The target was the lead, cadmium, zinc and mercury transporting ATPase from Gammaproteobacteria, or possibly one domain of it.

Target sequence: MSQTIDLTLDGLSCGHCVKRVKESLEQRPDVELADVTVTEAHVTGTASADALIETIKQAGYGATLSHPRLNR

Starting antibody Fv, with heavy (H:) and light (L:) chains each numbered sequentially: VH: EVQLVESGGGLVQPGGSLRLSCAASGFTLSSYWMHWVRQAPGKGLEWVAKIYLDLGLIYYADSVKGRFTISADTSKNTAYLQMNSLRAEDTAVYYCSRENYLGGSRLLDYWGQGTLVTVSS VL: DIQMTQSPSSLSASVGDRVTITCRASQDIDNRLAWYQQKPGKAPKLLIYSADKLQSGVPSRFSGSRSGTDFTLTISSLQPEDFATYYCQQGRASKRFTFGQGTKVEIK

All structures and binding outcomes here were computed, with no experimental measurements behind them.

## Variant 1: CDR-H2

Applied to the starting design, the first reference, H:Tyr52→Thr and H:Leu55→Asn were predicted to be highly detrimental to binding. Both original side chains had rested against Pro29 in a target loop, with H:Leu55 also reaching target Asp30. The variant could not be placed reliably on the target. Smaller, polar residues probably covered the nonpolar proline ring poorly, though the effects of the two swaps could not be separated.

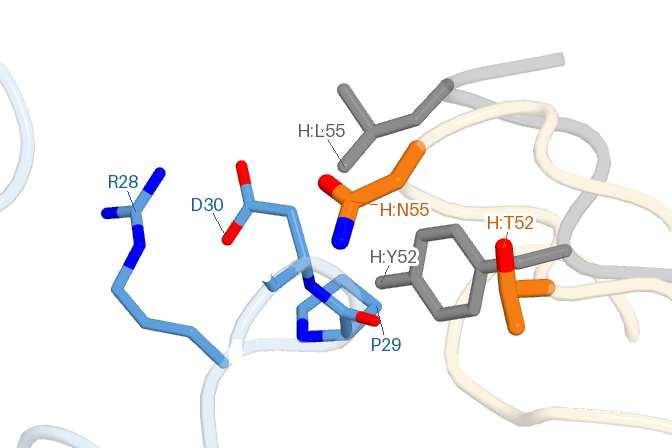
H:Tyr52→Thr and H:Leu55→Asn overlaid on the reference pose near target Arg28, Pro29 and Asp30, with old side chains gray, new ones orange and target residues blue. In every panel, a dashed line is a polar contact in that particular model; the text goes by what most predictions agree on, which may be fewer bonds.

## Variant 2: CDR-H2 and CDR-L1

For H:Leu55→Gly with L:Arg32→Tyr, predicted binding was much lower. L:Arg32 had formed a salt bridge with Glu26 on a target helix, while sitting near the like charge of target Lys22. Tyrosine could not supply that ion pair, and glycine left no side chain to cover target Pro29 and Asp30. No dependable binding geometry emerged, and either loss could have contributed.

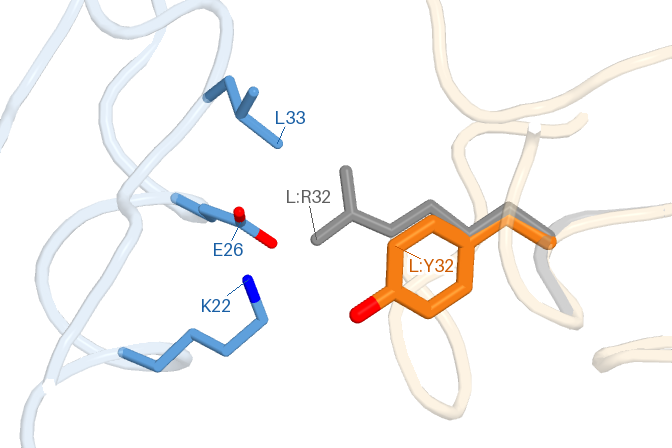
L:Arg32→Tyr overlaid on the reference pose, with target Lys22, Glu26 and Leu33.

## Variant 3: CDR-L3

Per the model, binding moved upward after L:Ser94→Leu. Serine had touched only Glu32 on a target strand, whereas leucine also reached target Asp30. New hydrogen bonds to the target backbone appeared, from H:Trp33 to Pro29, H:Arg106 to Arg28 and L:Arg32 to Glu32. Meanwhile, L:Lys95 lost its hydrogen bond to target Ser2 and its salt bridge to target Glu32. The larger side chain may have seated the loop more snugly. This variant became the reference.

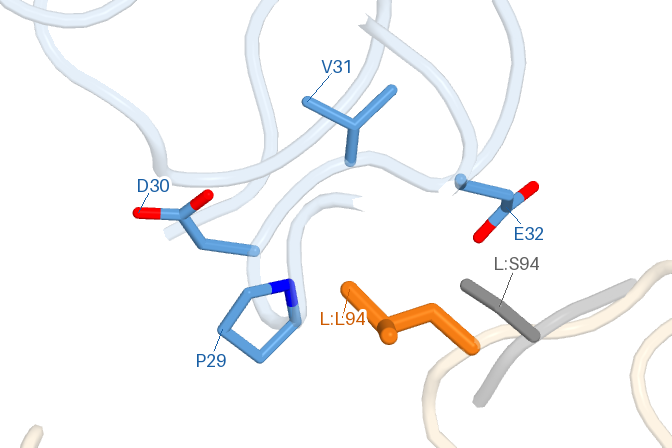
L:Ser94→Leu beside target Pro29, Asp30, Val31 and Glu32.

## Variant 4: CDR-H1 and CDR-L3

With H:Tyr32→Asn and L:Leu94→Ser, predicted affinity seemed about the same as the reference's. Neither residue at H:32 made a lasting target contact. Restoring serine gave up target Asp30 and the newly gained backbone hydrogen bonds, but L:Lys95 regained contact with target Ser2 and Glu32, and L:Arg92 with target Leu33. These arrangements may have been nearly equivalent, or the heavy-chain swap may have compensated, which left some doubt about the value of leucine. The reference kept L:Leu94.

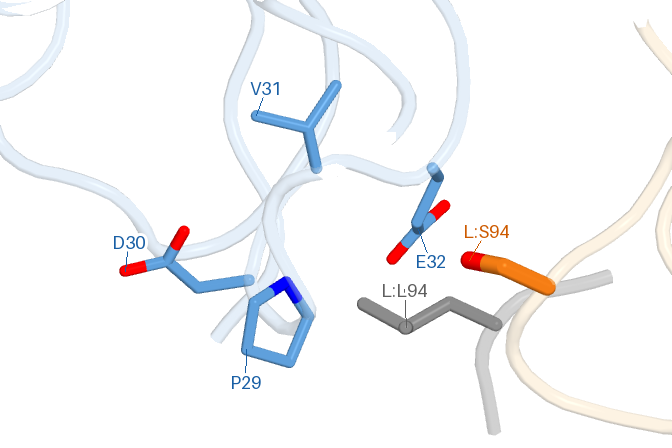
L:Leu94→Ser beside target Pro29, Asp30, Val31 and Glu32.

## Variant 5: CDR-L2

Applied to the reference, L:Lys53→Thr was predicted to be roughly neutral for binding. Neither side chain engaged the target consistently, so removing this positive charge apparently cost little. The swap was not kept.

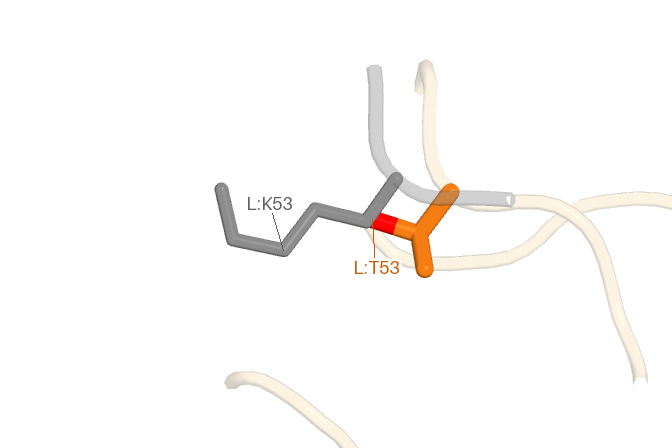
L:Lys53→Thr, with no target residue near enough to draw.

## Variant 6: CDR-H2

For H:Leu57→Val, modelled binding was far lower. Leucine had lain against target Asp30, and with valine the model found no trustworthy pose. Valine is also hydrophobic but is shorter and branches closer to the backbone, so it may have lacked the reach to meet the target loop. The reference stood.

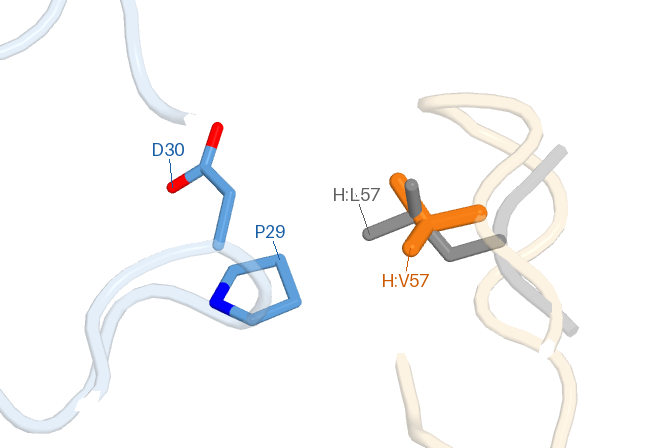
H:Leu57→Val beside target Pro29 and Asp30.

## Variant 7: CDR-H3 and CDR-L1

Per the model, H:Gly104→His with L:Arg32→Tyr moved binding downward. Glycine had only grazed target Glu26, while histidine leaned against target Lys22. Tyrosine hydrogen-bonded to target Glu26, replacing arginine's salt bridge there and dropping its bond to the target Glu32 backbone.

H:Arg106 also shifted its backbone hydrogen bonds from target Glu26 and Arg28 to Glu32, and L:Arg92 met target Leu33. Weaker pairing with Glu26 or crowding by histidine could have explained the decline. Neither swap was kept.

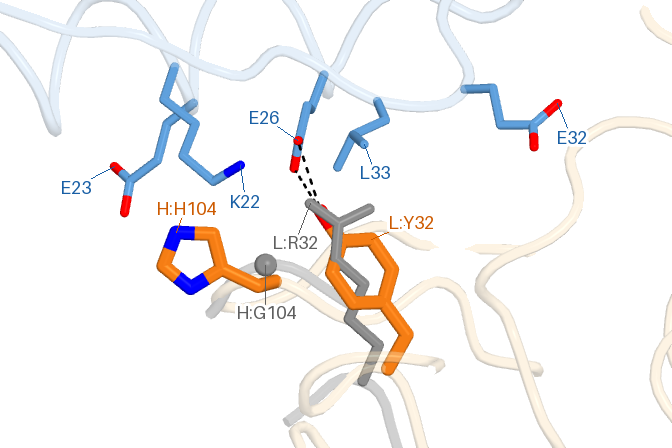
L:Arg32→Tyr and H:Gly104→His among target Lys22, Glu23, Glu26, Glu32 and Leu33.

## Variant 8: CDR-H3 and CDR-L3

The variant combining H:Arg106→Val, L:Arg92→Asn and L:Leu94→Val appeared, by prediction, to have much lower affinity. H:Arg106 had hydrogen-bonded to the backbone of target Glu26, Arg28 and Val31, a job suited to its long, donor-rich side chain and impossible for valine's. L:Arg92 had formed a salt bridge with target Glu32, and L:Leu94 had covered target Asp30 and Glu32. No convincing complex was obtained, and no single swap could be blamed.

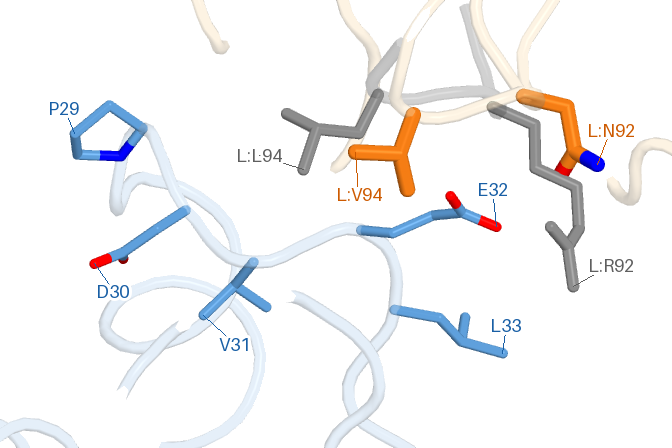
L:Leu94→Val and L:Arg92→Asn overlaid on the reference pose, along target Pro29 through Leu33.

## Variant 9: CDR-H2 and CDR-L3

Applied together, H:Leu55→Tyr and L:Phe97→Val were predicted to benefit binding. In the reference, H:Leu55 had touched only target Pro29, but tyrosine spanned both Pro29 and Asp30. Aromatic rings often sit well against proline, making this a plausible source of the gain. L:97 had no persistent target contact before or after, though an indirect effect remained possible. Both swaps entered the new reference.

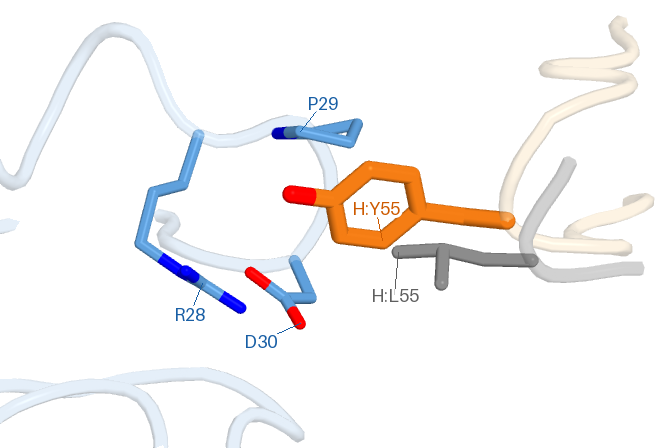
H:Leu55→Tyr beside target Arg28, Pro29 and Asp30.

## Variant 10: CDR-H3, CDR-L1 and CDR-L2

For H:Leu107→Ala, L:Asn31→Asp and L:Lys53→Thr, computed binding held about steady. None of these positions stayed in contact with the target, with either the old or the new residue. That probably explained the tolerance for less bulk and a more negative charge. The reference was unchanged.

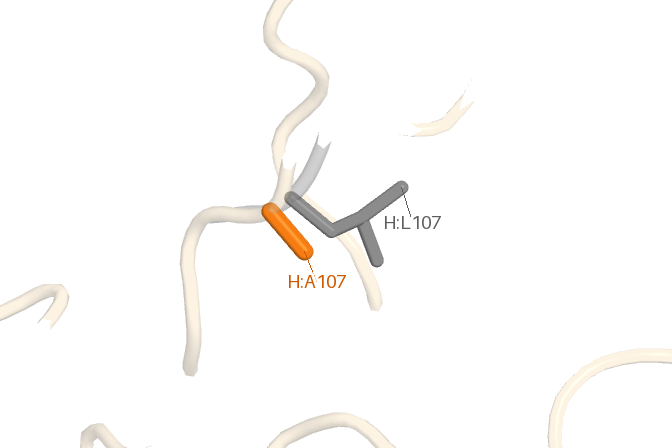
H:Leu107→Ala, with no target residue close enough to show.

## Variant 11: CDR-H2

Per the model, binding moved sharply downward after H:Tyr55→Gly. The ring had covered target Pro29 and Asp30, and glycine maintained neither contact. As a lone swap, this showed that the position mattered, probably through lost packing and perhaps through added loop flexibility. It did not establish how tyrosine compared with leucine. H:Tyr55 stayed.

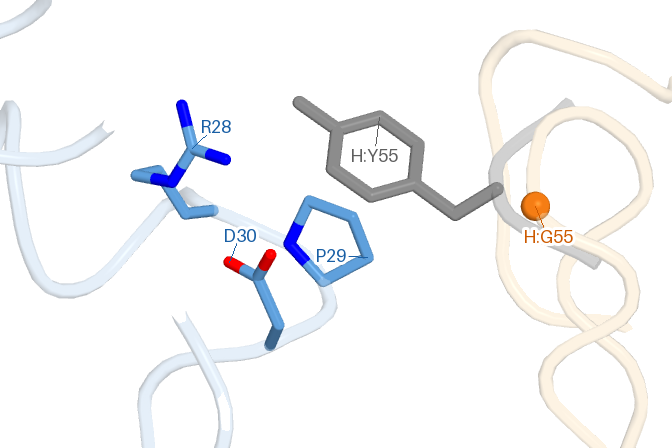
H:Tyr55→Gly beside target Arg28, Pro29 and Asp30.

## Variant 12: CDR-H1, CDR-H2 and CDR-L3

With H:Trp33→Tyr, H:Tyr52→Val and L:Arg92→Asn, predicted affinity seemed far below the reference's. H:Trp33 and H:Tyr52 had both pressed against target Pro29, while L:Arg92 had paired with target Glu32. The variant had no reliable pose. Shrinking the aromatic pocket around the proline and removing the salt bridge were both plausible causes, and the swaps were dropped.

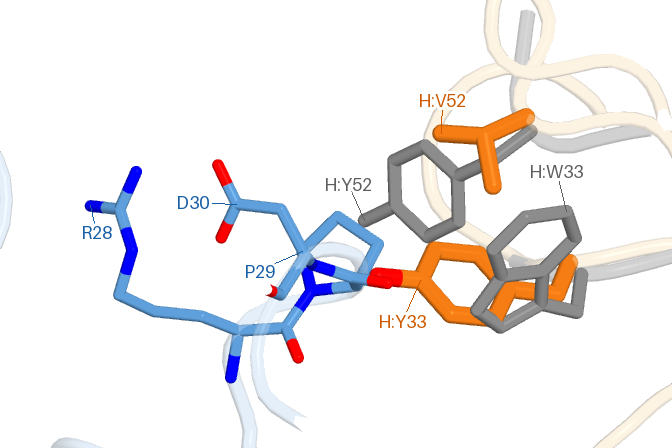
H:Trp33→Tyr and H:Tyr52→Val overlaid on the reference pose, near target Arg28, Pro29 and Asp30.

## Variant 13: CDR-H2 and CDR-L3

Applied to the reference, H:Tyr52→Asn, H:Tyr55→Thr and L:Leu94→Phe were predicted to harm binding severely. Both tyrosines had lined target Pro29, with H:Tyr55 extending to Asp30. L:Leu94 had contacted target Asp30 and Glu32, hydrogen-bonding to the latter through its own backbone. The model could not settle on a binding mode. Small polar residues again seemed a poor match for the proline, although phenylalanine might also have crowded its site. None was retained.

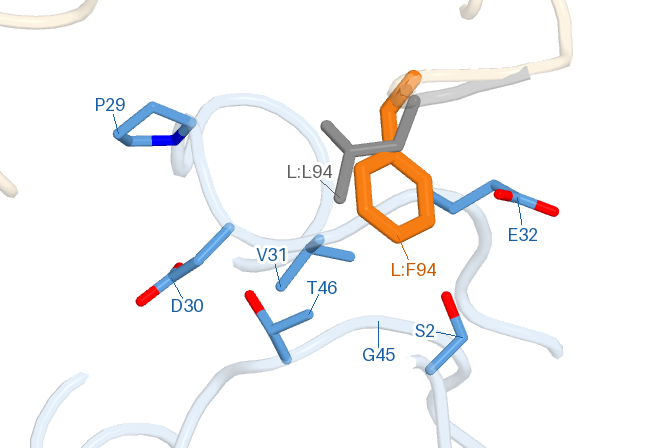
L:Leu94→Phe overlaid on the reference pose, with target Ser2, Pro29 through Glu32, Gly45 and Thr46.

## Variant 14: CDR-H3

For H:Tyr101→Glu, predicted binding was much lower. Tyrosine had lain along the target helix against Glu23, Glu26 and Gln27, with a hydrogen bond to Glu26. Glutamate yielded no credible pose. It removed a broad packing surface and introduced a negative charge where the target was already acidic, so lost packing and repulsion probably both contributed. The reference stood.

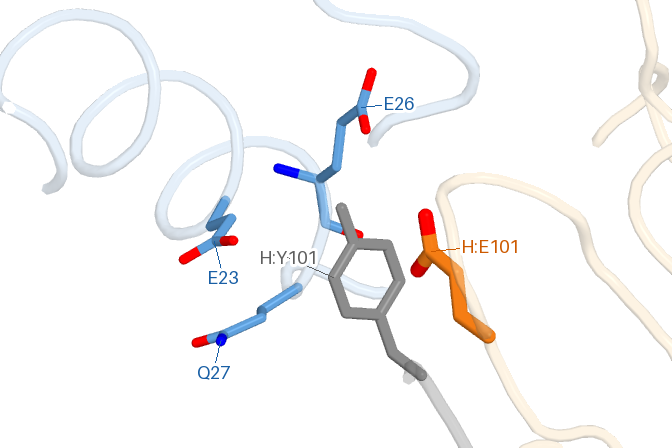
H:Tyr101→Glu overlooking target Glu23, Glu26 and Gln27.

## Variant 15: CDR-H2, CDR-H3 and CDR-L1

Per the model, H:Leu57→Ile, H:Ser105→Thr and L:Arg32→Gly together moved binding upward. Isoleucine preserved leucine's contacts with target Pro29 and Asp30, suggesting that valine's earlier problem had been length more than branching. H:105 stayed clear of the target.

Glycine gave up all of L:Arg32's contacts, but L:Arg92 switched from target Glu32 to take over the Glu26 salt bridge, inheriting the proximity to target Lys22. H:Arg106 traded a backbone hydrogen bond at target Arg28 for one at Glu32, and L:Leu94 lost touch with target Asp30. Glycine may have made room for this rearrangement, but the contacts did not clearly explain the gain or single out a swap. All three entered the reference.

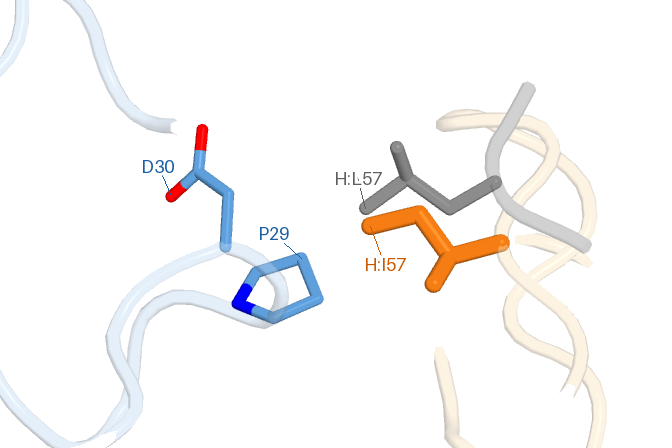
H:Leu57→Ile beside target Pro29 and Asp30.

## Variant 16: CDR-H3

The H:Gly104→Ala variant's predicted affinity seemed about equal to the reference's. Glycine and alanine each only brushed target Glu23, so the extra methyl group apparently neither helped nor got in the way. It was not kept.

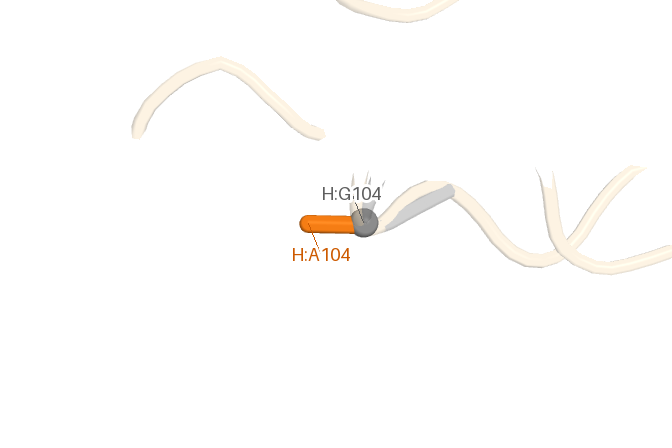
H:Gly104→Ala, with no target residue within drawing range.

## What the predictions favored

Variant 15 was the best design overall and was predicted to bind far better than the start, with a confidently modelled interface. It carried H:Leu55→Tyr, H:Leu57→Ile, H:Ser105→Thr, L:Arg32→Gly, L:Ser94→Leu and L:Phe97→Val.

Final sequence: VH: EVQLVESGGGLVQPGGSLRLSCAASGFTLSSYWMHWVRQAPGKGLEWVAKIYLDYGIIYYADSVKGRFTISADTSKNTAYLQMNSLRAEDTAVYYCSRENYLGGTRLLDYWGQGTLVTVSS VL: DIQMTQSPSSLSASVGDRVTITCRASQDIDNGLAWYQQKPGKAPKLLIYSADKLQSGVPSRFSGSRSGTDFTLTISSLQPEDFATYYCQQGRALKRVTFGQGTKVEIK

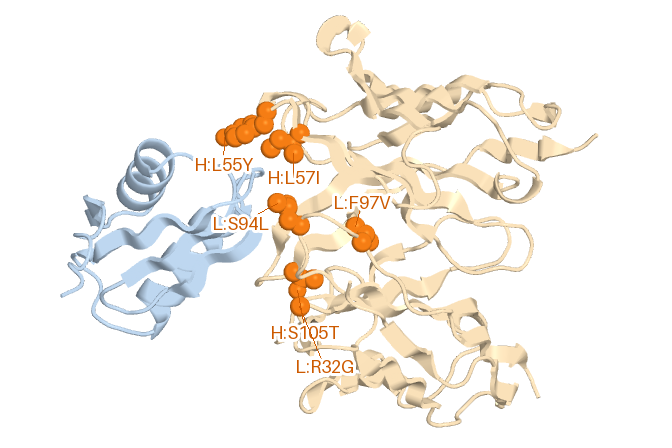
The whole final complex, with the target pale blue, the binder pale orange and side chains differing from the start as orange spheres.

Around target Pro29 and Asp30, the predictions favored substantial aromatic and hydrophobic side chains: H:Trp33, H:Tyr52, H:Tyr55 and leucine or isoleucine at H:57. Single swaps supported the importance of H:55 and H:57, while H:33 and H:52 were changed only in combinations.

Along the target helix, they favored H:Tyr101 for packing and hydrogen bonding, plus an arginine paired with target Glu26, supplied by either L:32 or L:92. H:Arg106 provided hydrogen bonds to the target backbone at Glu26, Val31 and Glu32. On the strand side, L:Leu94 rested against target Glu32, though its advantage over serine was uncertain, and L:Lys95 added a salt bridge there and a hydrogen bond to target Ser2.

The clearest things to avoid were glycine at H:55, valine at H:57 and glutamate at H:101. Combinations that shrank the proline pocket or removed H:Arg106 or L:Arg92 were also strongly disfavored. Overall, the predictions favored a well-filled pocket around the target's proline, with hydrogen-bond donors and positive charges facing its glutamates and exposed backbone.